Edits to a nanobody against a DUF2019 domain-containing protein

The target is a DUF2019 domain-containing protein from Actinomycetes, and the binder is a nanobody.

Target sequence: MTSSVPPDVPALIERYEALAVAWDTEAVAKRANKIFDQLHAIALHLRPDAEGRKRLEALLAHPNRGVRLKAAGDCLAWASPAAVSALEELVTPRGRHSLSAETTLQEFRAGRMSVDW
Starting nanobody sequence: EVQLVESGGGVVQPGGSLRLSCVASRINFGVDSVAWYRQTPGNQRDWLATIQSTARILYADSVKGRFTVSRDNAKNTVYLQMNSLRPEDTALYYCRDDVRFYWGQGTLVTVSS

Here is the predicted structure of the unmutated complex.
């Protein structure tokens, strides 16, 4: 039996969180990309939904820096001020993902970041 | 979908040189920030260098002075010139889109005497 009801937003957020943790530590590039594709698909599903956006923004306070980076990148699709703040907090103090966060902010602020993917 | 293709890997003797290329198949990827990493078996991917969209270039201390990054935006291509290669440079080399965090498939560099 195939469910005809879309997964609810809380279930999608739990899955996203677990995948983002796995993505952050995945040592095999091909597997990391496959996890990324799943994260991207969830983000695309949540992007048009107000509750989805709110719940994804809640992950910007996650203790794992990789989860914060991935969620912040996805939340930039609607120019989330919380995502910008989360990225700034990843840049300073320096630590895991600081360079990626800095680069993301630079590209977003310059208007060069594509959101149509 | 974003696609990154590394090329230019091969077998060289110590002291030799190789130039790696990273070509993006999506439009405007070559103007994004791009990073080079390498990975040996059983280890995490090590960051080597980043070229930002502003043309600012950053290098890891381990490769500074031996590796040079350059970009040809007309070809949507980023290069990694590797000189004075050592056996410990043997690895699978990846480029990564540092905006989308998506990896290429890698190109193998083997430095053997």
């Amino acid at each position: 039996m195939t469910s005809s009801v879309p997964p609810d937003v809380p279930a999608l957020i739990e899955r996203y969180e677990a995948l983002a943790v796995a993505w952050d530590t995945e040592a095999v590039a091909k597997r990391a990309n496959k996890i990324f594709d799943q994260l991207h698909a969830i983000a695309l599903h949540l992007r048009p939904d107000a509750e989805g956006r709110k719940r994804l923004e809640a992950l910007l306070a996650h203790p794992n820096r990789g989860v914060r980076l991935k969620a912040a990148g996805d939340c930039l699709a609607w120019a989330s001020p919380a995502a910008v703040s989360a990225l700034e907090e990843l840049v300073t103090p320096r630590g895991r993902h600081s360079l990626s966060a800095e680069t993301t902010l630079q590209e977003f602020r310059a208007g060069r970041m594509s959101v149509d993917w | 979908e974003v696609q990154l293709v590394e090329s230019g890997g091969g077998v060289v003797q110590p002291g030799g040189s190789l130039r790696l290329s990273c070509v993006a198949s999506r439009i405007n990827f070559g103007v994004d920030s791009v990073a080079w990493y390498r990975q040996t078996p059983g280890n995490q991917r090590d960051w080597l260098a980043t070229i930002q969209s502003t043309a600012r270039i950053l290098y890891a201390d381990s490769v500074k002075g031996r590796f040079t990054v350059s970009r040809d935006n007309a070809k949507n291509t980023v290069y990694l010139q590797m000189n004075s290669l050592r056996p410990e440079d043997t690895a699978l080399y990846y480029c990564r889109d540092d905006v989308r965090f998506y990896w290429g498939q890698g190109t193998l560099v083997t430095v053997s005497s």

Every structure and every binding outcome described here comes from a computer model's prediction, not from an experiment. Residues are numbered sequentially along each chain.

1. Q: In the starting design, S53 in CDR2 hydrogen-bonds to the target's E107 and R112, while D98 in CDR3 only grazes S100, T103 and T104. True or false: S53Y + D98E would boost the binder's predicted affinity for the target.
A: True, predicted affinity goes up, and both edits are carried forward. Y53 now lies against E107, A110 and R112, and E98 hydrogen-bonds to S100. A likely reason is the extra reach of both side chains, though the pair was tested together and neither edit can claim the gain.

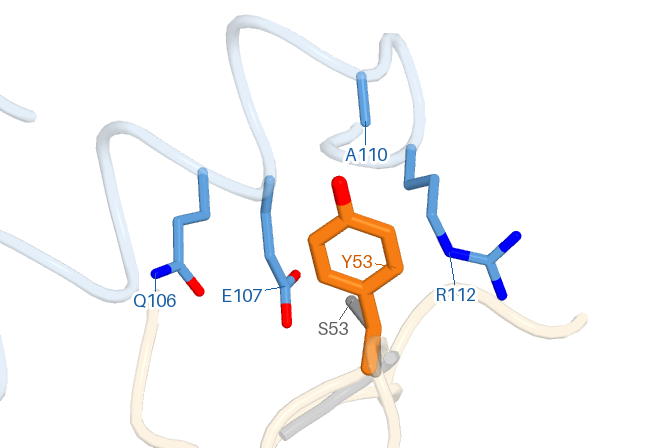
Close-up of S53Y with the target's Q106, E107, A110 and R112; the old side chain is gray, the new one orange and the target's residues blue. Dashes in these pictures mark polar contacts in a single prediction; the text follows the consensus of the predictions, so the two can differ.

2. Q: Y53 packs against the target's E107, A110 and R112. Y102, in CDR3, packs against N33 and F36. Is this binder improved by Y53I + Y102N?
A: It appears not; predicted binding worsens, and the best design so far stays as it was. I53 keeps E107 and R112 but loses A110, and N102 keeps F36 but loses N33. Both edits remove an aromatic ring, which probably costs contact surface, but the mutant can't say which loss matters more.

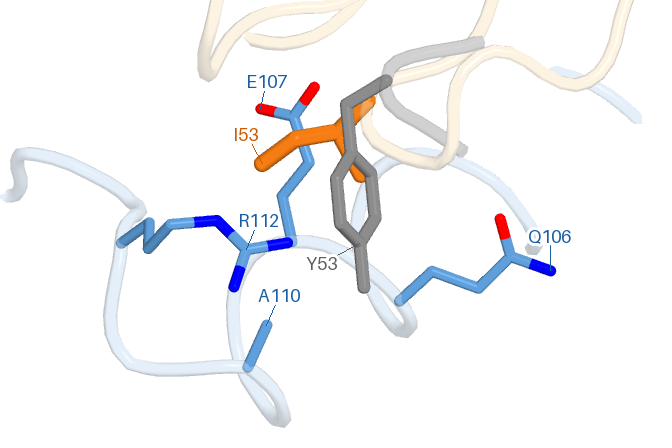
Close-up of Y53I with the target's Q106, E107, A110 and R112.

3. Q: Q52, in CDR2, hydrogen-bonds to the target's T103 in the best design so far. Does the Q52T variant enhance predicted binding of the binder to the target?
A: No, it is predicted to reduce binding, so Q52 stays. T52 has no hydrogen bond to T103 and makes only a glancing contact with E107. Nearby, the backbone hydrogen bond from S33 to E107 and Y53's contact with A110 also disappear. Threonine is probably too short to do glutamine's job here.

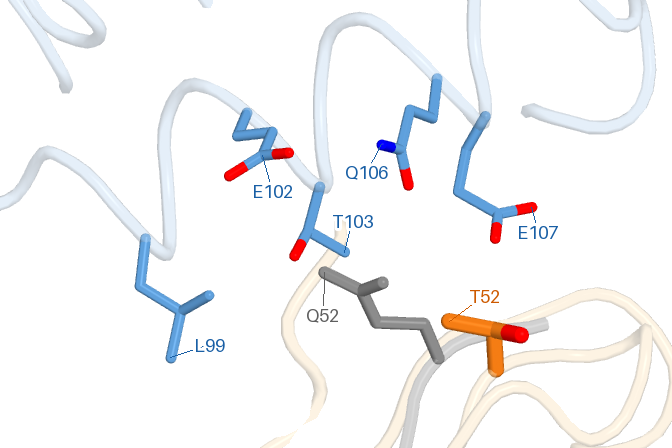
Close-up of Q52T with the target's L99, E102, T103, Q106 and E107.

4. Q: The same Q52, with its hydrogen bond to T103, can be cut down to a different small polar residue. Does Q52S reduce predicted binding to the target?
A: Yes, the model expects it to reduce binding, and the edit is dropped. S52 has no steady contact with the target at all. Y53 loses its packing on E107 and A110, and S33 loses its backbone hydrogen bond to E107. Serine is polar like glutamine but much shorter, so length again looks like the likely problem.

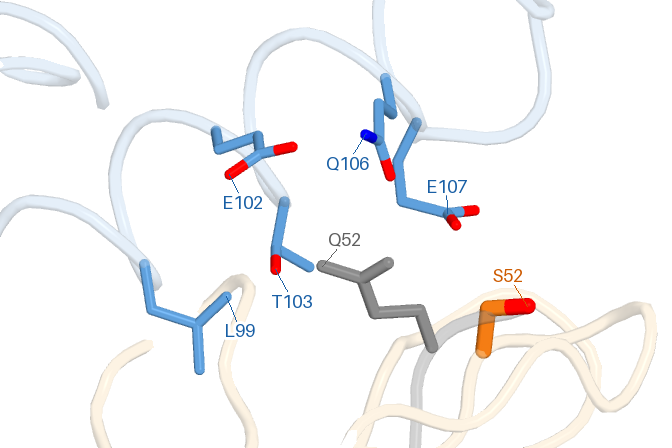
Close-up of Q52S with the target's L99, E102, T103, Q106 and E107.

5. Q: R100, in CDR3, packs against the target's W117, near the end of the chain. Determine whether the R100S variant retains, exceeds, or falls short of the predicted binding of the best design so far.
A: It roughly retains it, so the best design so far keeps R100. S100 still touches W117 and also reaches F36, while the backbone hydrogen bond from S33 to E107 is lost. The arginine's positive charge is probably not essential at this spot.

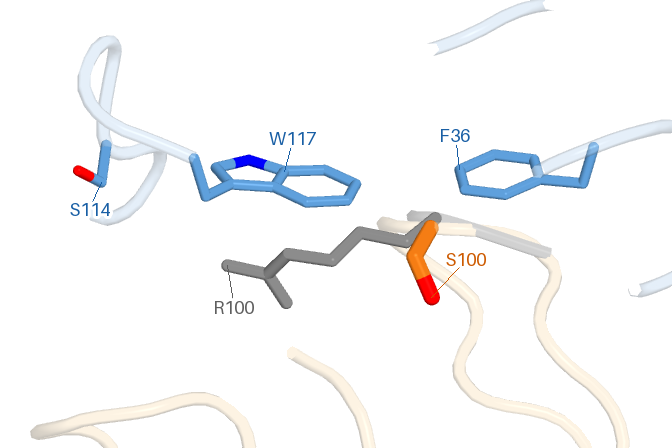
Close-up of R100S with the target's F36, S114 and W117.

6. Q: D32, in CDR1, sits near the target's E107, placing two negative charges close together. T50, in CDR2, just brushes L99. Does D32E + T50D give this binder better predicted affinity for the target than the best design so far has?
A: No, poorer predicted affinity, and neither edit is kept. E32 only grazes E107. D50 gains a hydrogen bond to T103, but S33 loses both its hydrogen bonds to E107, and Y53 no longer packs there. One plausible cause is the added negative charge on a side of the target that already carries E102 and E107, though the two edits can't be separated.

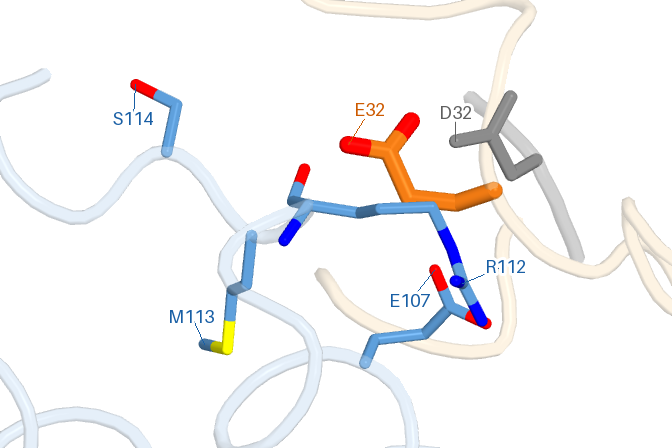
Close-up of D32E with the target's E107, R112, M113 and S114.

7. Q: Y102 packs against the target's N33 and F36. True or false: Y102I would boost the binder's predicted affinity for the target.
A: False; predicted affinity goes down, and Y102 stays. I102 still packs on F36 and picks up W117, but it loses N33. Isoleucine is greasy but has no ring, so the site probably wants an aromatic side chain rather than just a hydrophobic one.

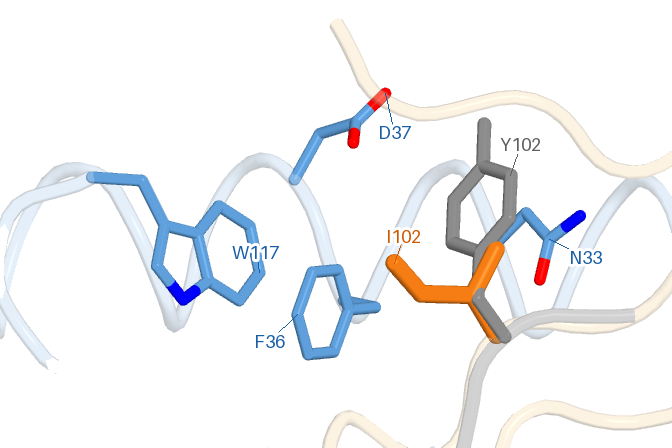
Close-up of Y102I with the target's N33, F36, D37 and W117.

8. Q: D32 lies close to the like-charged E107, and Y53 packs against E107, A110 and R112. Is this binder improved by D32S + Y53T?
A: It appears not; predicted binding worsens, and the best design so far is unchanged. S32 only skims E107, and T53 swaps all of tyrosine's packing for a hydrogen bond to R112. The backbone hydrogen bond from S33 to E107 goes too. Losing the broad ring at 53 may outweigh any relief from removing a negative charge at 32, but this mutant can't prove it.

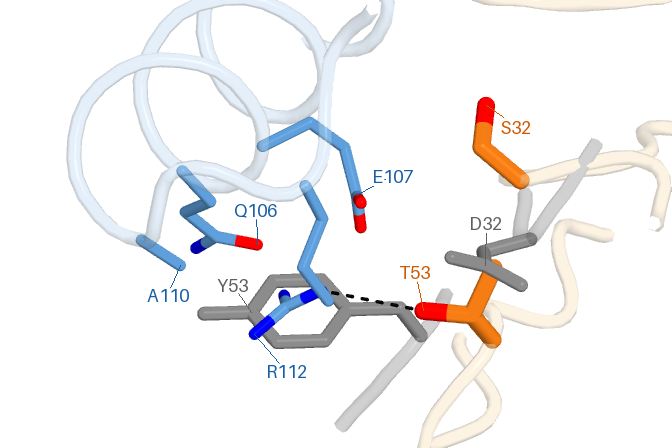
Close-up of Y53T + D32S with the target's Q106, E107, A110 and R112.

9. Q: V99, in CDR3, packs against the target's E107 and M113. Does the V99Y variant enhance predicted binding of the binder to the target?
A: No, it is predicted to reduce binding, so the valine remains. Y99 keeps both packing contacts and even adds a hydrogen bond to E107, so the contacts alone don't explain the drop. The larger side chain may simply fit less comfortably here.

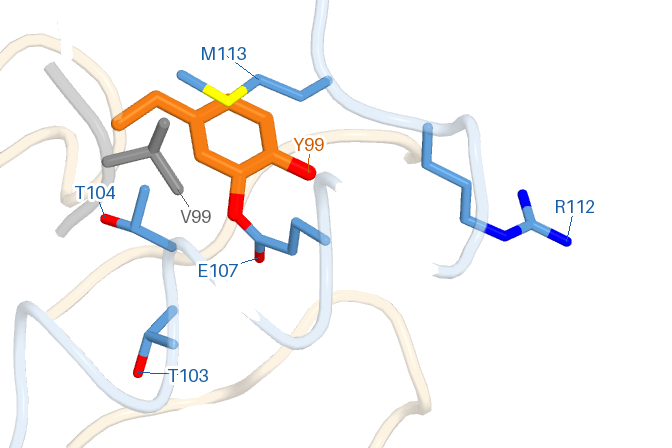
Close-up of V99Y with the target's T103, T104, E107, R112 and M113.

10. Q: S33, in CDR1, hydrogen-bonds to the target's E107 through both its side chain and its backbone. Does S33N reduce predicted binding to the target?
A: No, the prediction is that it increases it, and S33N joins the best design so far. N33 keeps a side-chain hydrogen bond to E107 and now packs on both T103 and E107. The backbone hydrogen bond is gone, as is Y53's packing on E107 and A110. Asparagine is still polar but larger than serine, which probably lets it cover more of the target.

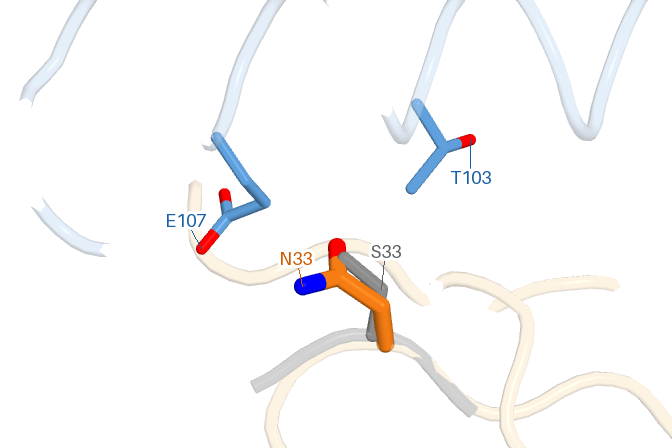
Close-up of S33N with the target's T103 and E107.

11. Q: E98 hydrogen-bonds to the target's S100, and Y102 packs against N33 and F36. Determine whether the E98T + Y102N variant retains, exceeds, or falls short of the predicted binding of the best design so far.
A: It falls far short of it in the prediction, and both edits are discarded. The binder's modelled position shifts. T98 makes a backbone hydrogen bond to T104 in place of the one to S100, and N102 keeps only F36. Q44, L58 and R96 all lose contacts elsewhere. Losing a charge and a ring together probably weakens CDR3's hold, but the blame can't be divided.

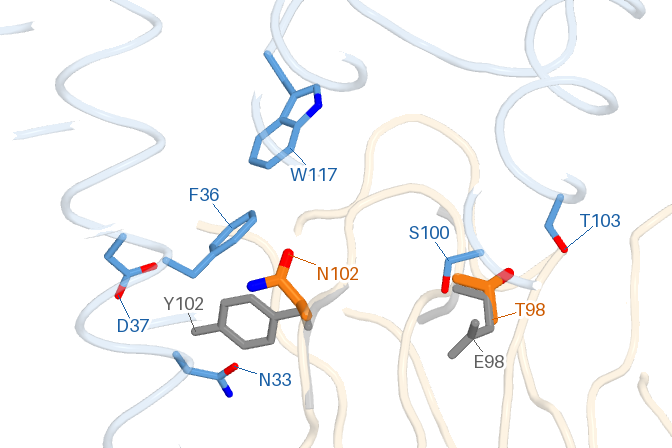
Close-up of E98T + Y102N with the target's N33, F36, D37, S100, T103 and W117.

12. Q: Y102, still packed on the target's N33 and F36, is now edited alone. Does Y102V give this binder better predicted affinity for the target than the best design so far has?
A: No, far poorer predicted affinity, and Y102 stays. V102 touches F36 but not N33, and the hydrogen bond from Q44 to the backbone of T25 is lost as well. Valine is small and has no ring, so it probably leaves much of tyrosine's contact surface unfilled.

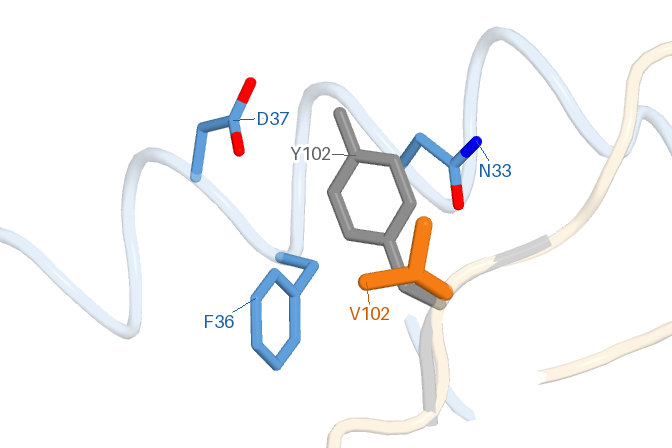
Close-up of Y102V with the target's N33, F36 and D37.

13. Q: F101, in CDR3, packs against the target's W23, L69 and S100. True or false: F101L would boost the binder's predicted affinity for the target.
A: True, predicted affinity goes up, and F101L is carried forward. L101 keeps W23 and L69 but drops S100, and R96 loses its hydrogen bond to S100. Fewer contacts don't explain a gain. Leucine stays hydrophobic, as these neighbours suit, and its smaller shape may fit better.

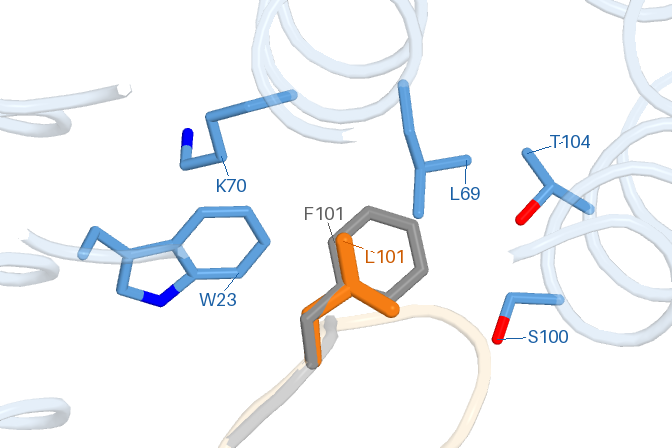
Close-up of F101L with the target's W23, L69, K70, S100 and T104.

14. Q: L58, in CDR2, packs against the target's L99. Is this binder improved by L58V?
A: It appears not; predicted binding hardly changes, and L58 is kept. V58 only brushes L99, and Q52 loses its hydrogen bond to Q106. Valine is hydrophobic but shorter, and the predicted interface seems to tolerate the lighter contact.

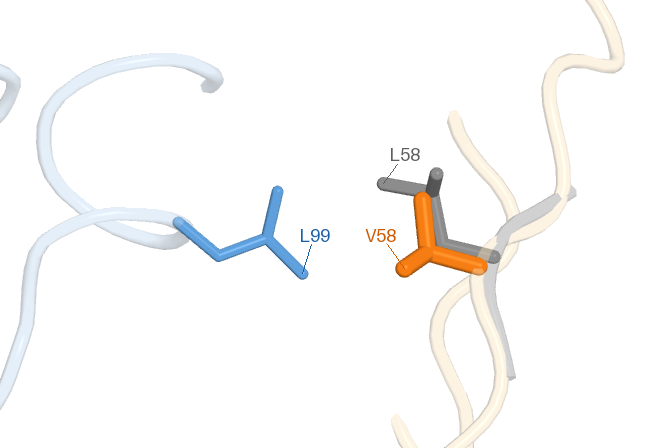
Close-up of L58V with the target's L99.

15. Q: L58 can also be exchanged for a side chain of its own size but a different shape. Does the L58I variant enhance predicted binding of the binder to the target, given that L58 packs on L99?
A: No, predicted binding is about the same, and the best design so far stands. I58 only skims L99, much as valine does. The contact between 58 and L99 is probably a minor one, provided the residue stays hydrophobic.

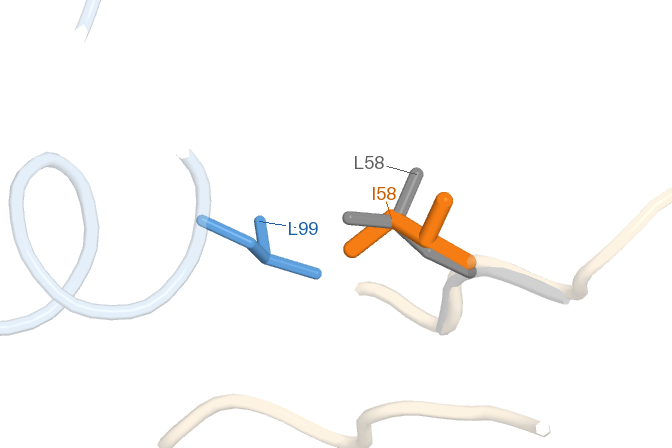
Close-up of L58I with the target's L99.

16. Q: R96, in CDR3, grazes the target's W23 and S100. R100 packs on W117 and hydrogen-bonds to the backbone of S114. Does R96N + R100L reduce predicted binding to the target?
A: Yes, it is predicted to reduce it greatly, and both arginines remain. N96 has no steady contact, and L100 only touches F36 lightly. N33 no longer packs on E107, and Q52 loses its hydrogen bonds to T103 and Q106. Leucine can't replace arginine's hydrogen bond, which may be part of the cause, but the two edits arrive together.

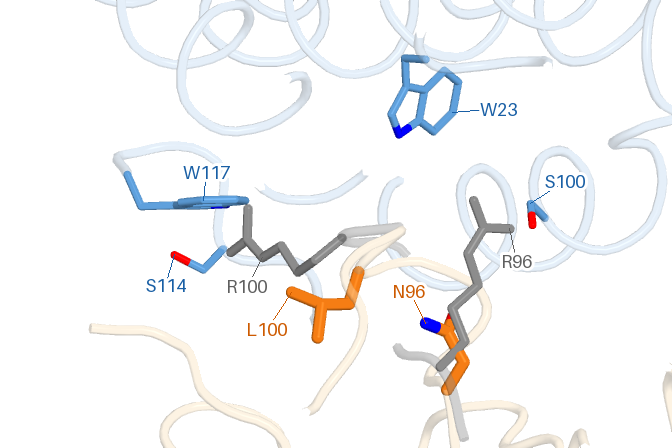
Close-up of R100L + R96N with the target's W23, S100, S114 and W117.

17. Q: Q52 now hydrogen-bonds to both T103 and Q106 on the target. Determine whether the Q52K variant retains, exceeds, or falls short of the predicted binding of the best design so far.
A: It roughly retains it, so Q52 is left in place. K52 keeps the hydrogen bond to Q106, loses the one to T103 and forms a salt bridge with E102. However, R56 gives up its own salt bridge with E102. One positive charge seems to stand in for another, which probably explains the lack of net gain.

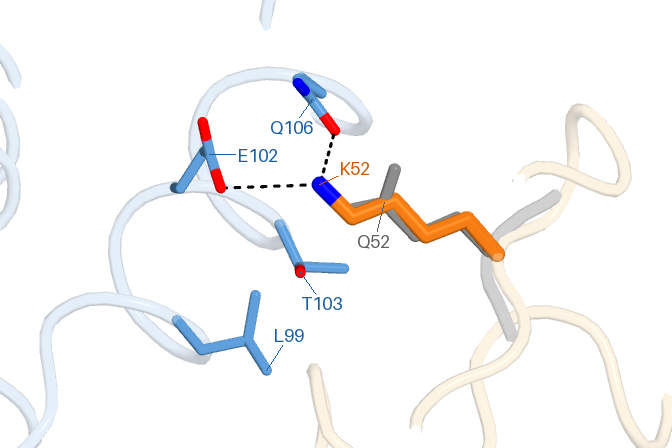
Close-up of Q52K with the target's L99, E102, T103 and Q106.

18. Q: E98 hydrogen-bonds to the target's S100, and its neighbour V99 packs against T103, E107 and M113. Does E98F + V99T give this binder better predicted affinity for the target than the best design so far has?
A: No, far poorer predicted affinity, and both edits are rejected. F98 packs on L99 and T103 and makes a backbone hydrogen bond to S100, but T99 holds only T103. R56, L58 and W103 each lose a contact as well. Threonine is more polar than valine, which may suit M113 less, though the share of each edit is unknown.

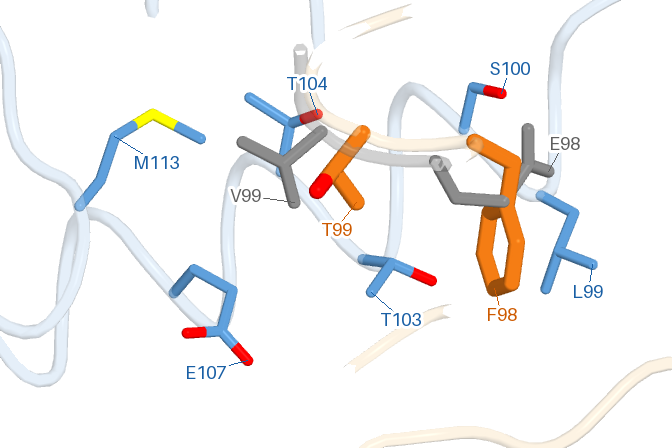
Close-up of V99T + E98F with the target's L99, S100, T103, T104, E107 and M113.

19. Q: Y102 packs against the target's N33 and F36. True or false: Y102W would boost the binder's predicted affinity for the target.
A: False; predicted affinity stays about level, and Y102 is retained. W102 keeps N33 and F36 and adds D37, while W103 loses its packing on N33. Tryptophan is also aromatic, which probably explains why it holds up.

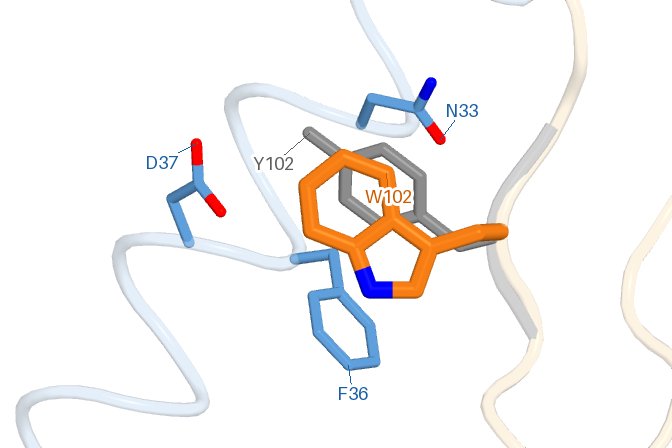
Close-up of Y102W with the target's N33, F36 and D37.

The overall best is the design reached with F101L. It carries S53Y, D98E, S33N and F101L, and its predicted binding is far better than that of the starting design.

Final nanobody sequence: EVQLVESGGGVVQPGGSLRLSCVASRINFGVDNVAWYRQTPGNQRDWLATIQYTARILYADSVKGRFTVSRDNAKNTVYLQMNSLRPEDTALYYCRDEVRLYWGQGTLVTVSS

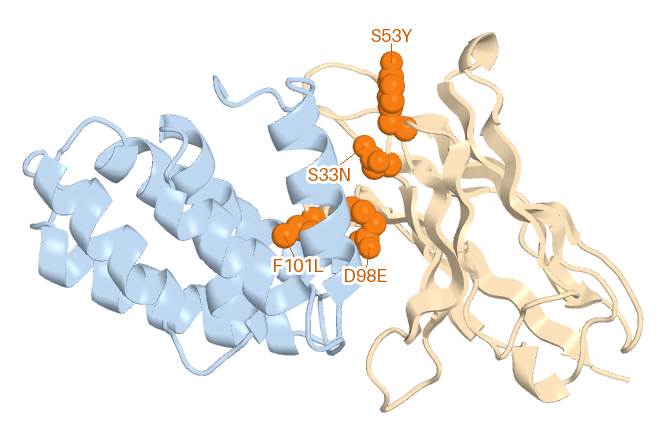
The whole final complex, with the target in pale blue, the binder in pale orange and the side chains that differ from the start as orange spheres.

What does this target want from a binder? The predictions favor an aromatic side chain at 102, against the target's N33 and F36. Tyrosine and tryptophan do about equally well there, while isoleucine and valine alone do worse, and asparagine appears only in losing pairs.

At 52, they favor a side chain that is long as well as polar, able to reach T103, Q106 or E102. Glutamine and lysine hold up, while serine and threonine fall short. At 33, asparagine is favored over serine, combining a hydrogen bond to E107 with packing on T103.

Around W23 and L69, position 101 should be hydrophobic, with leucine favored over phenylalanine. Position 99 seems to prefer a compact hydrophobic residue: tyrosine lowers predicted binding, and threonine was tried only alongside another edit. Position 58 is forgiving among leucine, valine and isoleucine.

Other lessons are less certain. Tyrosine at 53 and glutamate at 98 arrived together in a winning pair, and every later change to either came with a second edit and lost, so keeping both is sensible but their separate worth is unknown. Serine at 100 costs little by itself, yet replacing both R96 and R100 is predicted to be very harmful.

What to avoid, then, is shortening 52, removing the ring at 102 or enlarging 99. Extra negative charge near E102 and E107 also looks unwise, though that rests on one paired mutant. Finally, a new contact isn't enough by itself: several mutants gain one and still lose predicted affinity, so each edit has to be judged by what the rest of the interface gives up.